The starting design was a nanobody set against CopZ, a copper chaperone from the Bacillaceae. It sat across a helix and the neighboring strand of the target, touching it with all three CDR loops.

Target sequence: MKETLKVEGMTCSCCVGKVEKSINQLDGVSSIKIDVDHKEVQVSFNKETVSLGQIKEKIEEEGYKVI

Starting design: QVQLVESGGGLVQAGGSLRLSCAVSGRTSSVLEAGWFRQAPGKEREFVAGINLVYDEPYVADSAKGRFTISRDNAKNSVYLQMDSLKPEDTALYYCAASIVFRSYSTLREEDVNYWGQGTQVTVSS

Here is the predicted structure of the unmutated complex.
Amino acid sequence: MKETLKVEGMTCSCCVGKVEKSINQLDGVSSIKIDVDHKEVQVSFNKETVSLGQIKEKIEEEGYKVI
Amino acid sequence: QVQLVESGGGLVQAGGSLRLSCAVSGRTSSVLEAGWFRQAPGKEREFVAGINLVYDEPYVADSAKGRFTISRDNAKNSVYLQMDSLKPEDTALYYCAASIVFRSYSTLREEDVNYWGQGTQVTVSS
């Protein structure tokens, strides 16, 4: 399953690394694509193992707002 | 916008070395991957080396492995390609490339490149 989230506050490569590492703590995430200029985080994941809600929660725990 | 300016190309004898530089300016914080592509006359542009700026992870094409090293200087917003043991087949126009897209578990793809430099010529004589 592939979903795109709008995420505010990612302004540099350091922010991208924090977000990517946080999402990768979840089992079932197969790939992550992050576009800082368009404020997008696209995730491919196994919906049987992880939910979009858990992914959003990880991003917000790092201090970035998911719209 | 991001601007890329290459330098360091030139003429060198086979077995020699060159160091290419790419100065990155503008919205440099949005650049997540950077690298080098090259195009020899009559051939398609091909990947040479890239560096993931999120994790500082360099990678090189098989044809350059063991000979070329990519690095960056964050303070100078610059990316470097050290080319050693040059061969005549390395003769090409070398382009700096930058991407505002990060992909986990992947290398820089030409389709993801958002910004290109003008290119710097590298000529290796036999």

On the helix side, the binder's L32, V54 and Y55 covered a stretch from the target's S13 to K21. CDR3, at positions 100 to 104, ran along the target from D37 back to I32 and made backbone hydrogen bonds with the strand, while the binder's R27 formed a salt bridge with D37. Numbering is sequential along each chain, with no antibody scheme applied.

All structures and binding effects here came from computer prediction, not from laboratory measurement. Each mutant was built on the working design, the best one up to that point, and compared with it.

## L32F/F102V

The binder's L32 rested on the target's S13, V16 and V36, and its F102 lay against V16 and E20 while bonding to the I34 backbone. L32F/F102V rendered the binder less potent in the prediction, and it could not be placed reliably on the target. Enlarging one side chain and shrinking the other may have spoiled their shared fit around V16.

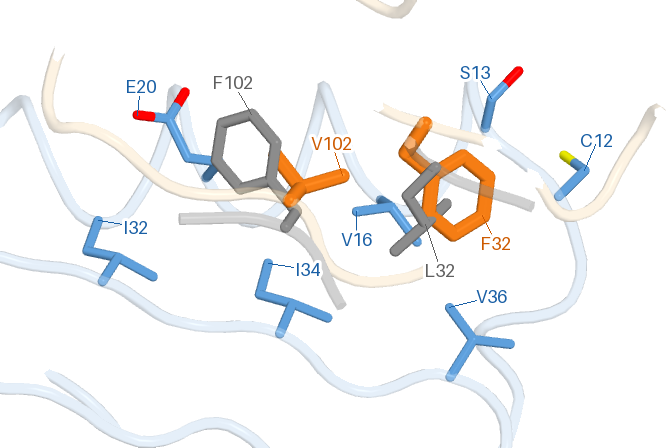
L32F/F102V near the target's S13, V16, E20 and V36, with old side chains in gray, new ones in orange and target residues in blue. The close-ups each come from a single predicted structure, whose polar contacts are dashed; only those that persist from model to model count as bonds in the text.

## E33Y/L53W/S99T/V101I

Of these four binder positions, only V101 had a firm contact, with the target's K33 and D35; L53 just grazed S13. E33Y/L53W/S99T/V101I made predicted binding weaker and left the pose uncertain. Two large aromatic rings might have disturbed the loops, but no single mutation could be blamed.

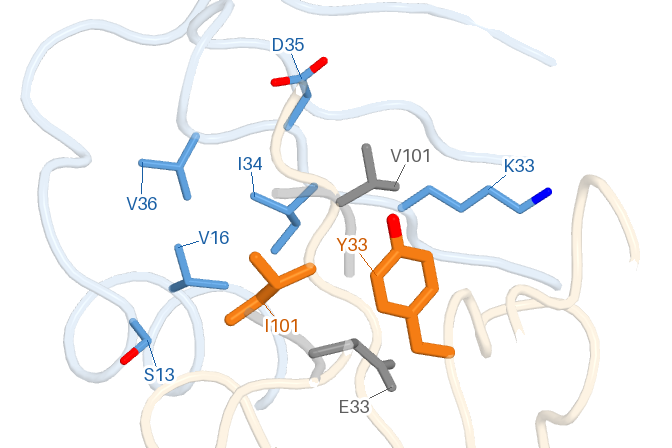
E33Y and V101I with the target's V16, K33, D35 and V36.

## I100K/V101F

The binder's I100 leaned on the target's D37, and V101 on K33 and D35. Predicted binding with I100K/V101F held about level, so the working design stayed.

Both positions kept their partners, and the lysine's positive charge added a salt bridge to D37. A few contacts appeared elsewhere, including a salt bridge from the binder's D112 to the target's K33, while the binder's L32 lost V36. Gains and costs may have cancelled.

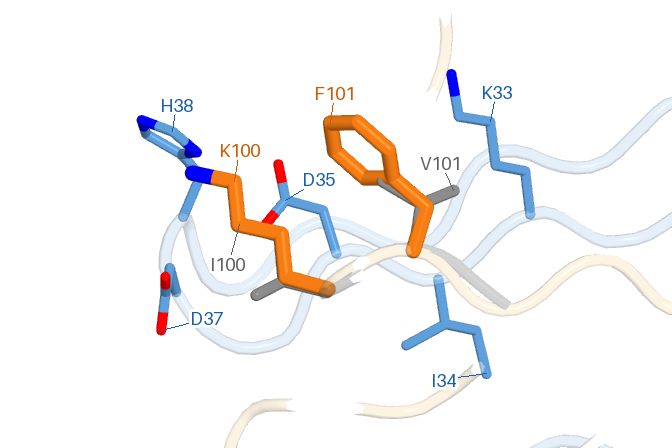
I100K/V101F beside the target's K33, D35 and D37.

## Y55Q/S104D

The binder's Y55 lay across the target's G17, E20 and K21, hydrogen bonding to the first two. Its S104 packed against the target's I32 and bonded to that residue's backbone. With Y55Q/S104D, the binder was predicted to bind less tightly, and no dependable pose emerged. Glutamine lacks the ring's flat surface, and aspartate may have been unwelcome near the acidic E20.

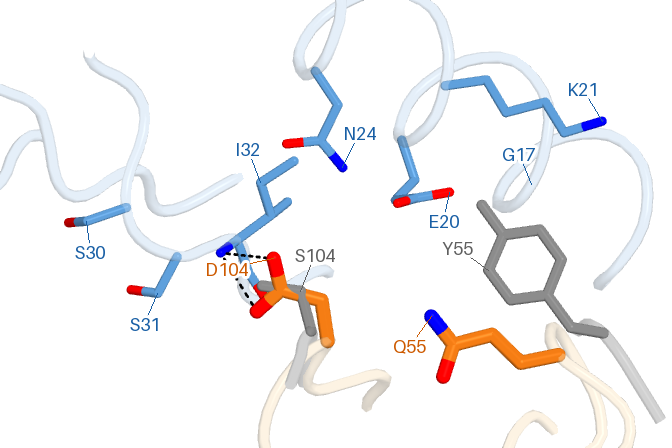
Y55Q/S104D with the target's G17, E20, K21 and I32.

## Y55W/S104I

Next, the tyrosine on the target's helix and the serine on its strand both became larger and more hydrophobic. Y55W/S104I rendered the binder less potent by prediction, with its position unresolved. Tryptophan keeps an aromatic face but lacks the hydroxyl, and isoleucine may have been too bulky so close to the target's backbone.

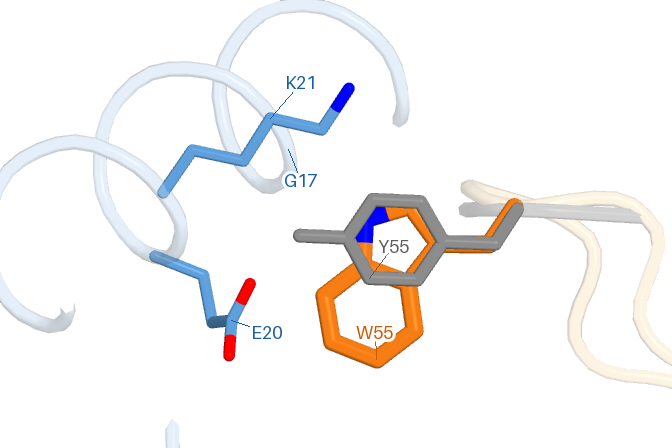
Y55W, laid onto the earlier design's pose, by the target's G17, E20 and K21.

## I100L/V101E/F102L/S104V

These four CDR3 residues lined the target from D37 to I32, with F102 also reaching V16 and E20. I100L/V101E/F102L/S104V made computed binding weaker, and the model found no convincing placement. Plausible costs included the lost ring at 102 and a new negative charge near the target's D35.

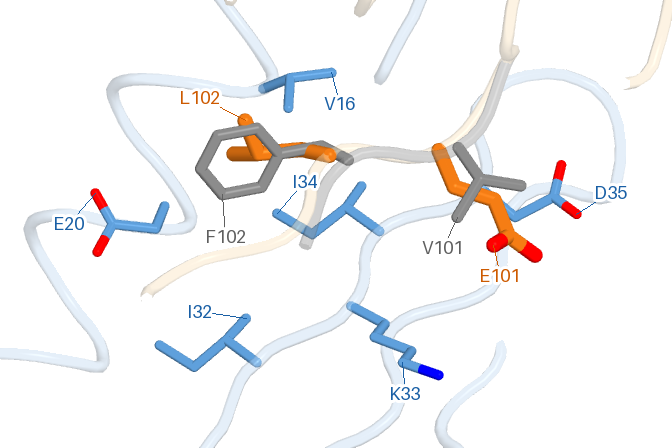
V101E and F102L with the target's V16, E20, K33 and D35.

## S29I/F102L

The binder's S29 only brushed the target's T11, C12 and S13, whereas F102 packed on the helix at V16 and E20. Predicted binding with S29I/F102L worsened, and the pose was again doubtful. Leucine is hydrophobic too, but it may not fill the space between helix and strand as a phenyl ring does. S29I could also have contributed.

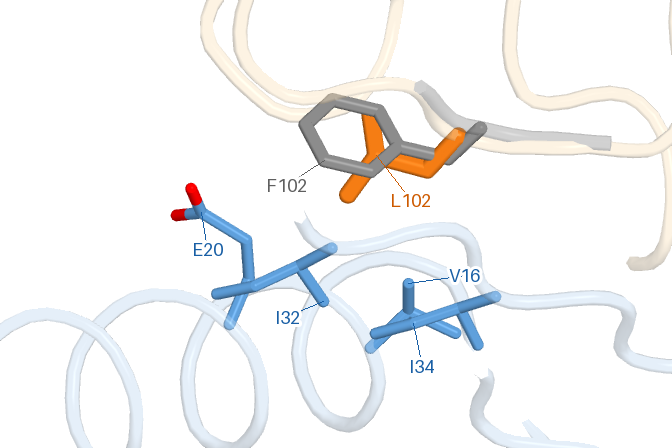
F102L among the target's V16, E20, I32 and I34.

## Y55R/V101D

The binder's Y55 hydrogen bonded to the target's E20, and V101 sat between K33 and D35. With Y55R/V101D, the modelled binder appeared to bind less tightly and had no trustworthy pose. Each new charge had a possible partner, arginine in E20 and aspartate in K33. Each also had a like-charged neighbor, K21 or D35, which may have offset any attraction.

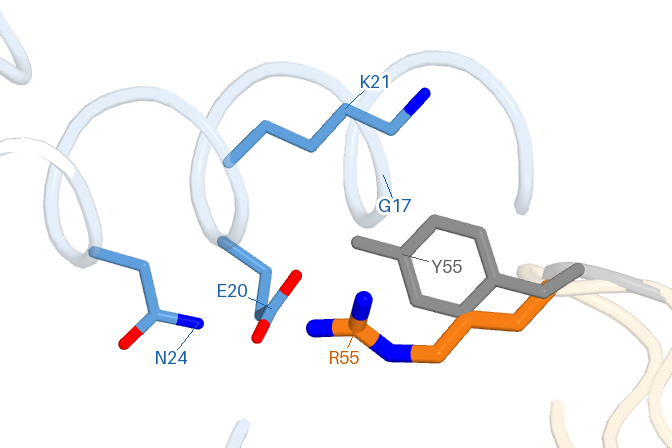
Y55R, laid onto the earlier design's pose, near the target's G17, E20, K21 and N24.

## S30H/S104I

The binder's S30 made only glancing contact with the target's D37, while S104 was hydrogen bonded to the I32 backbone. S30H/S104I rendered the binder less potent in the model, which could not settle on a placement. Isoleucine at 104 had now fared poorly with two different companions, hinting at little room for a branched side chain.

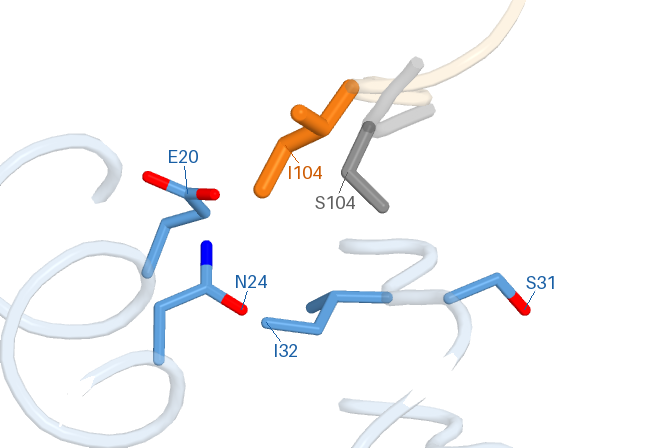
S104I, laid onto the earlier design's pose, with the target's E20, N24 and I32.

## I100K/S106E

The binder's I100 packed on the target's D37, and S106 had no lasting contact. I100K/S106E made predicted binding much stronger, and this mutant became the working design.

K100 formed a salt bridge with D37, packed on V36 and D37, and added a backbone hydrogen bond to V36, while the binder's R27 gave up its own bridge to D37. E106 stayed off the target. Since I100K had brought no net gain alongside V101F, the lysine could not take sole credit: the phenylalanine may have masked its benefit, or E106 may have helped indirectly.

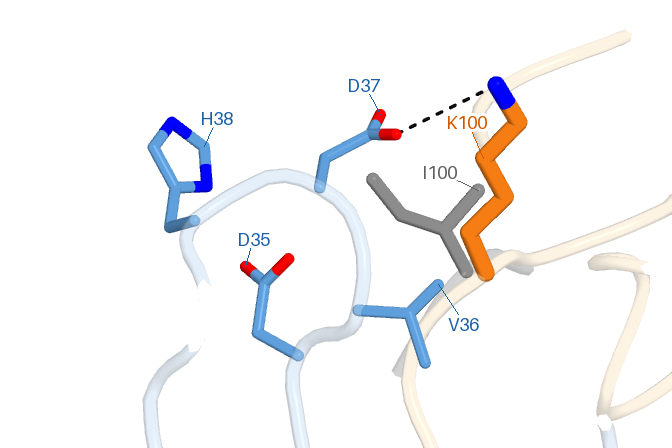
I100K beside the target's D35, V36 and D37.

## P58T/V101I

The binder's P58 had no stable target contact, and V101 lay on K33 and D35. Predicted binding with P58T/V101I improved, and both mutations were carried forward.

I101 kept the same partners, and T58 remained out of contact. Isoleucine's extra carbon may have covered them better, or removing the proline may have relaxed CDR2. The result suggested that V101I had not been the main problem in the earlier four-mutation set.

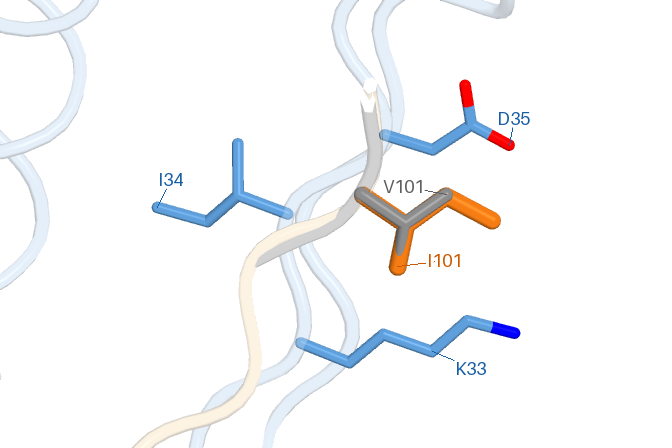
V101I against the target's K33, I34 and D35.

## S29D/A34L/S104A/Y105R

The binder's S104 was bonded to the target's I32, its S29 and Y105 touched the target only lightly, and its A34 had no steady contact. With S29D/A34L/S104A/Y105R, the binder was predicted to bind more tightly, and all four joined the working design.

A104 kept the backbone-to-backbone bond with I32 and now packed on E20, so the serine hydroxyl seemed dispensable. The other three remained marginal or out of contact, while the binder's L53 gained a backbone hydrogen bond to S13. A small side chain at 104 may have let CDR3 settle closer, though its effect was not isolated.

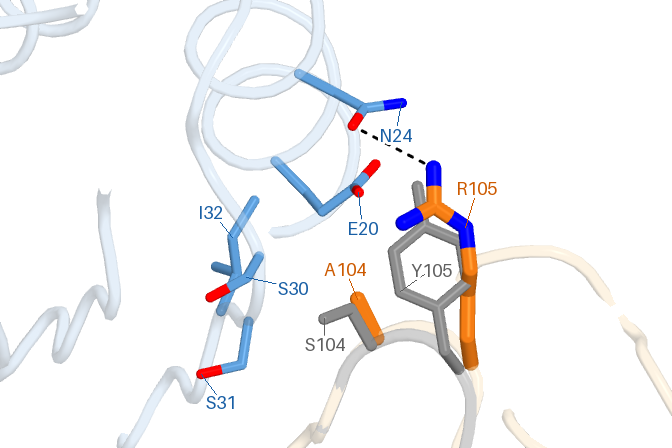
S104A and Y105R near the target's E20, N24, S30 and I32.

## K100R/R103S

The binder's K100 held the target's V36 and D37, and R103 packed on K33 despite their shared positive charge. K100R/R103S rendered the binder less potent in the prediction and was dropped.

R100 kept the salt bridge and backbone bond but lost the packing on V36, and S103 hardly reached the strand. The binder's R109 and D112 came near K33, one repelling and one attracting it. Lost packing may have outweighed any relief from removing the charge at 103.

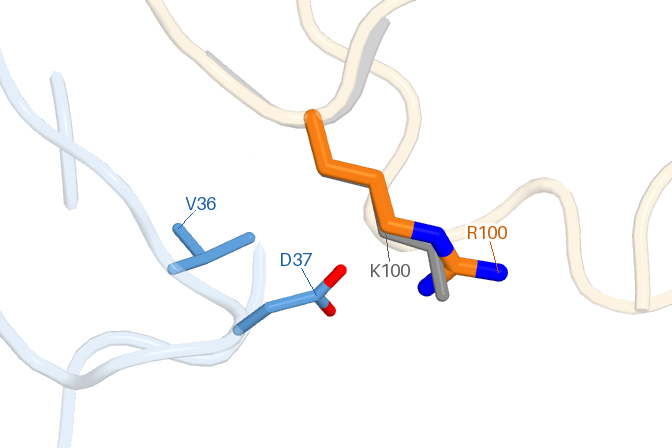
K100R with the target's V36 and D37.

## L53I/I101T

The binder's L53 made a backbone hydrogen bond to the target's S13, and I101 covered K33 and D35. L53I/I101T made modelled binding weaker, so the working design was unchanged.

I53 touched S13 without the hydrogen bond, T101 reached only K33, and K100 slipped off V36. Threonine is smaller and more polar than isoleucine, so it probably covered the strand less well, though L53I may have shared the cost.

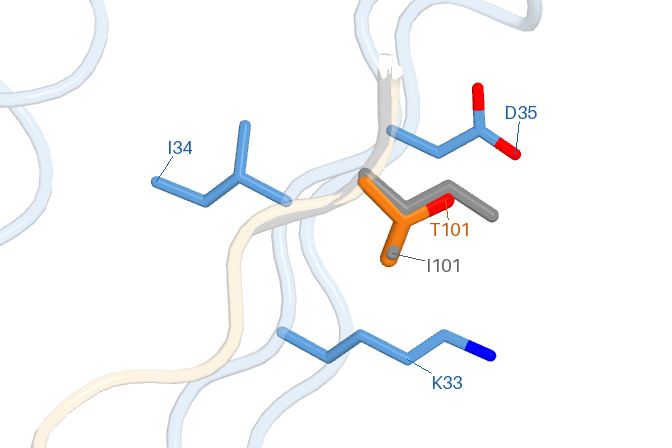
I101T by the target's K33, I34 and D35.

## L53F/K100Y

The binder's L53 bonded to the target's S13, and K100 combined contacts at V36 with a salt bridge to D37. Predicted binding with L53F/K100Y held roughly steady, and the mutant was not adopted.

F53 preserved the S13 bond. Y100 gave up the salt bridge but retained the backbone bond and the packing on both V36 and D37, while the binder's S30 gained a hydrogen bond to the T11 backbone. Fit at position 100 may therefore have mattered as much as charge.

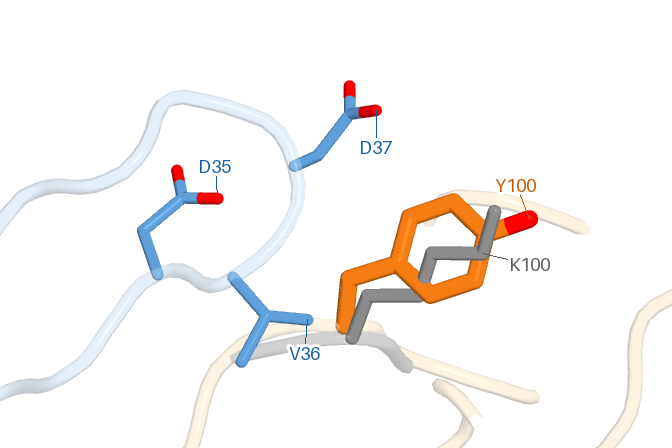
K100Y alongside the target's D35, V36 and D37.

## L53Y/F102Q

The binder's L53 was linked to the target's S13, and F102 spanned V16 and E20 while bonding to I34. With L53Y/F102Q, the binder was predicted to bind far less tightly and was set aside.

Q102 kept V16 and the I34 bond and even hydrogen bonded to E20, but no longer packed on it. Y53 only skimmed S13, Y55 lost G17, and K100 lost its packing on V36. One new polar contact apparently could not make up for looser contact on both sides of the interface.

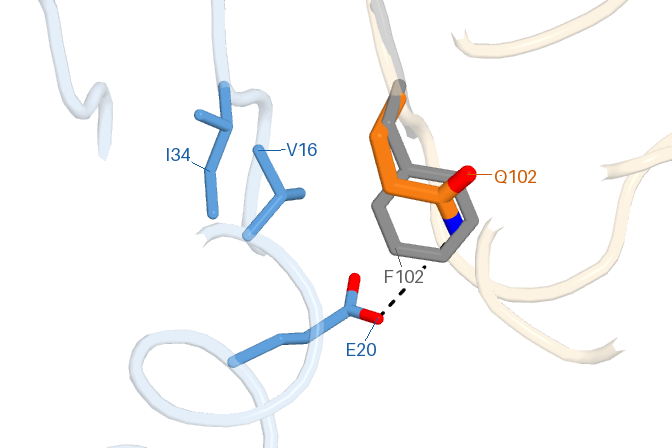
F102Q amid the target's V16, E20 and I34.

## S30N/V54Q

The binder's S30 grazed the target's T11 and V36, and V54 nestled against S13 and V16. S30N/V54Q rendered the binder much less potent by prediction, and it was not kept.

N30 stayed peripheral. Q54 retained both partners and added a hydrogen bond to the S13 backbone, and CDR3 picked up some packing on the strand. However, L53 lost its bond to S13 and Y55 lost G17 altogether. The longer, polar glutamine probably displaced its CDR2 neighbors.

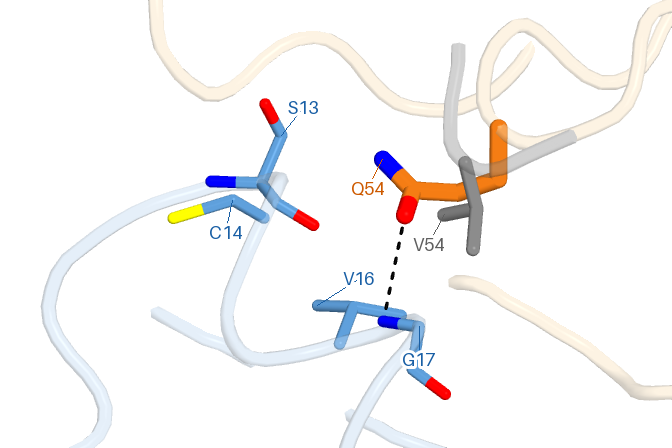
V54Q near the target's S13, C14, V16 and G17.

## S30I/L32G/Y55W/R103Q

The binder's L32 packed on the target's S13, V16 and V36, Y55 on G17 and E20, and R103 on K33, with S30 at the fringe. S30I/L32G/Y55W/R103Q made predicted binding far weaker, and no reliable pose remained. Glycine removed a hydrophobic side chain outright and tryptophan removed the tyrosine hydroxyl, but the four effects could not be separated.

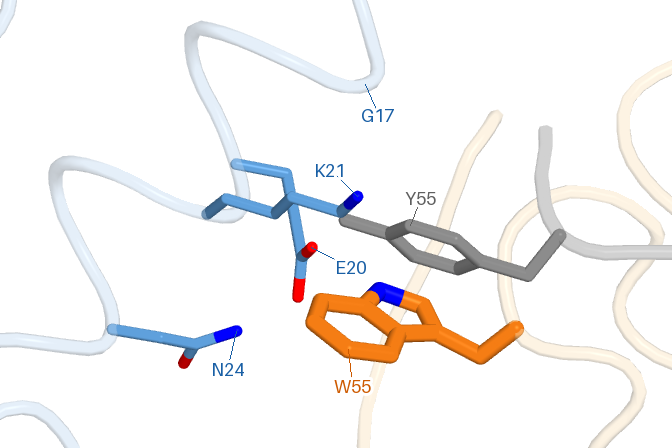
Y55W with the target's G17, E20, K21 and N24.

## The final design and what CopZ asks of a binder

The best design carried S29D/A34L/P58T/I100K/V101I/S104A/Y105R/S106E. Its predicted binding was far better than the starting design's, and its interface was modelled with confidence.

Final design: QVQLVESGGGLVQAGGSLRLSCAVSGRTDSVLELGWFRQAPGKEREFVAGINLVYDETYVADSAKGRFTISRDNAKNSVYLQMDSLKPEDTALYYCAASKIFRARETLREEDVNYWGQGTQVTVSS

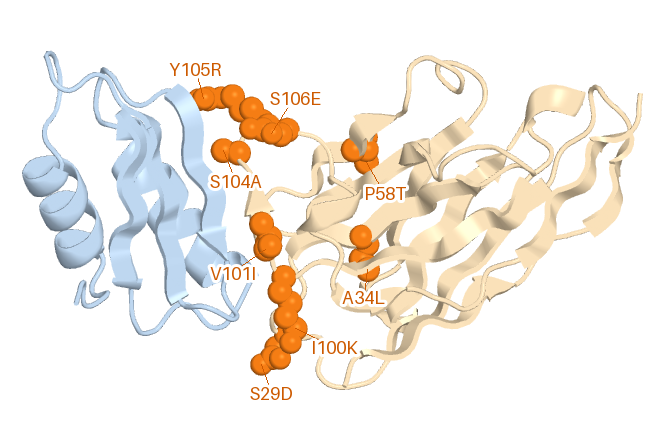
The whole final complex, with the target in pale blue, the binder in pale orange and side chains that differ from the start as orange spheres.

On the helix, the predictions favored hydrophobic residues around the target's V16: the binder's L32, a compact V54 and the ring of F102. They also favored Y55 lying over G17 and hydrogen bonding to E20, with leucine or phenylalanine at 53 keeping the backbone bond to S13.

Along the strand, they favored CDR3 backbone bonds to the target's I32, I34 and V36. Position 100 did well with a side chain that packed on both V36 and D37, either lysine or tyrosine. Isoleucine suited 101, a long arginine at 103 kept contact with K33, and 104 did best small.

The changes to avoid were any tested replacement of the binder's L32, Y55 or F102, glutamine at 54, polar or acidic residues at 101, and branched or acidic ones at 104. Every mutation came with others, so these are trends. Across them, the predictions favored keeping close packing and backbone bonds over adding a new side-chain hydrogen bond.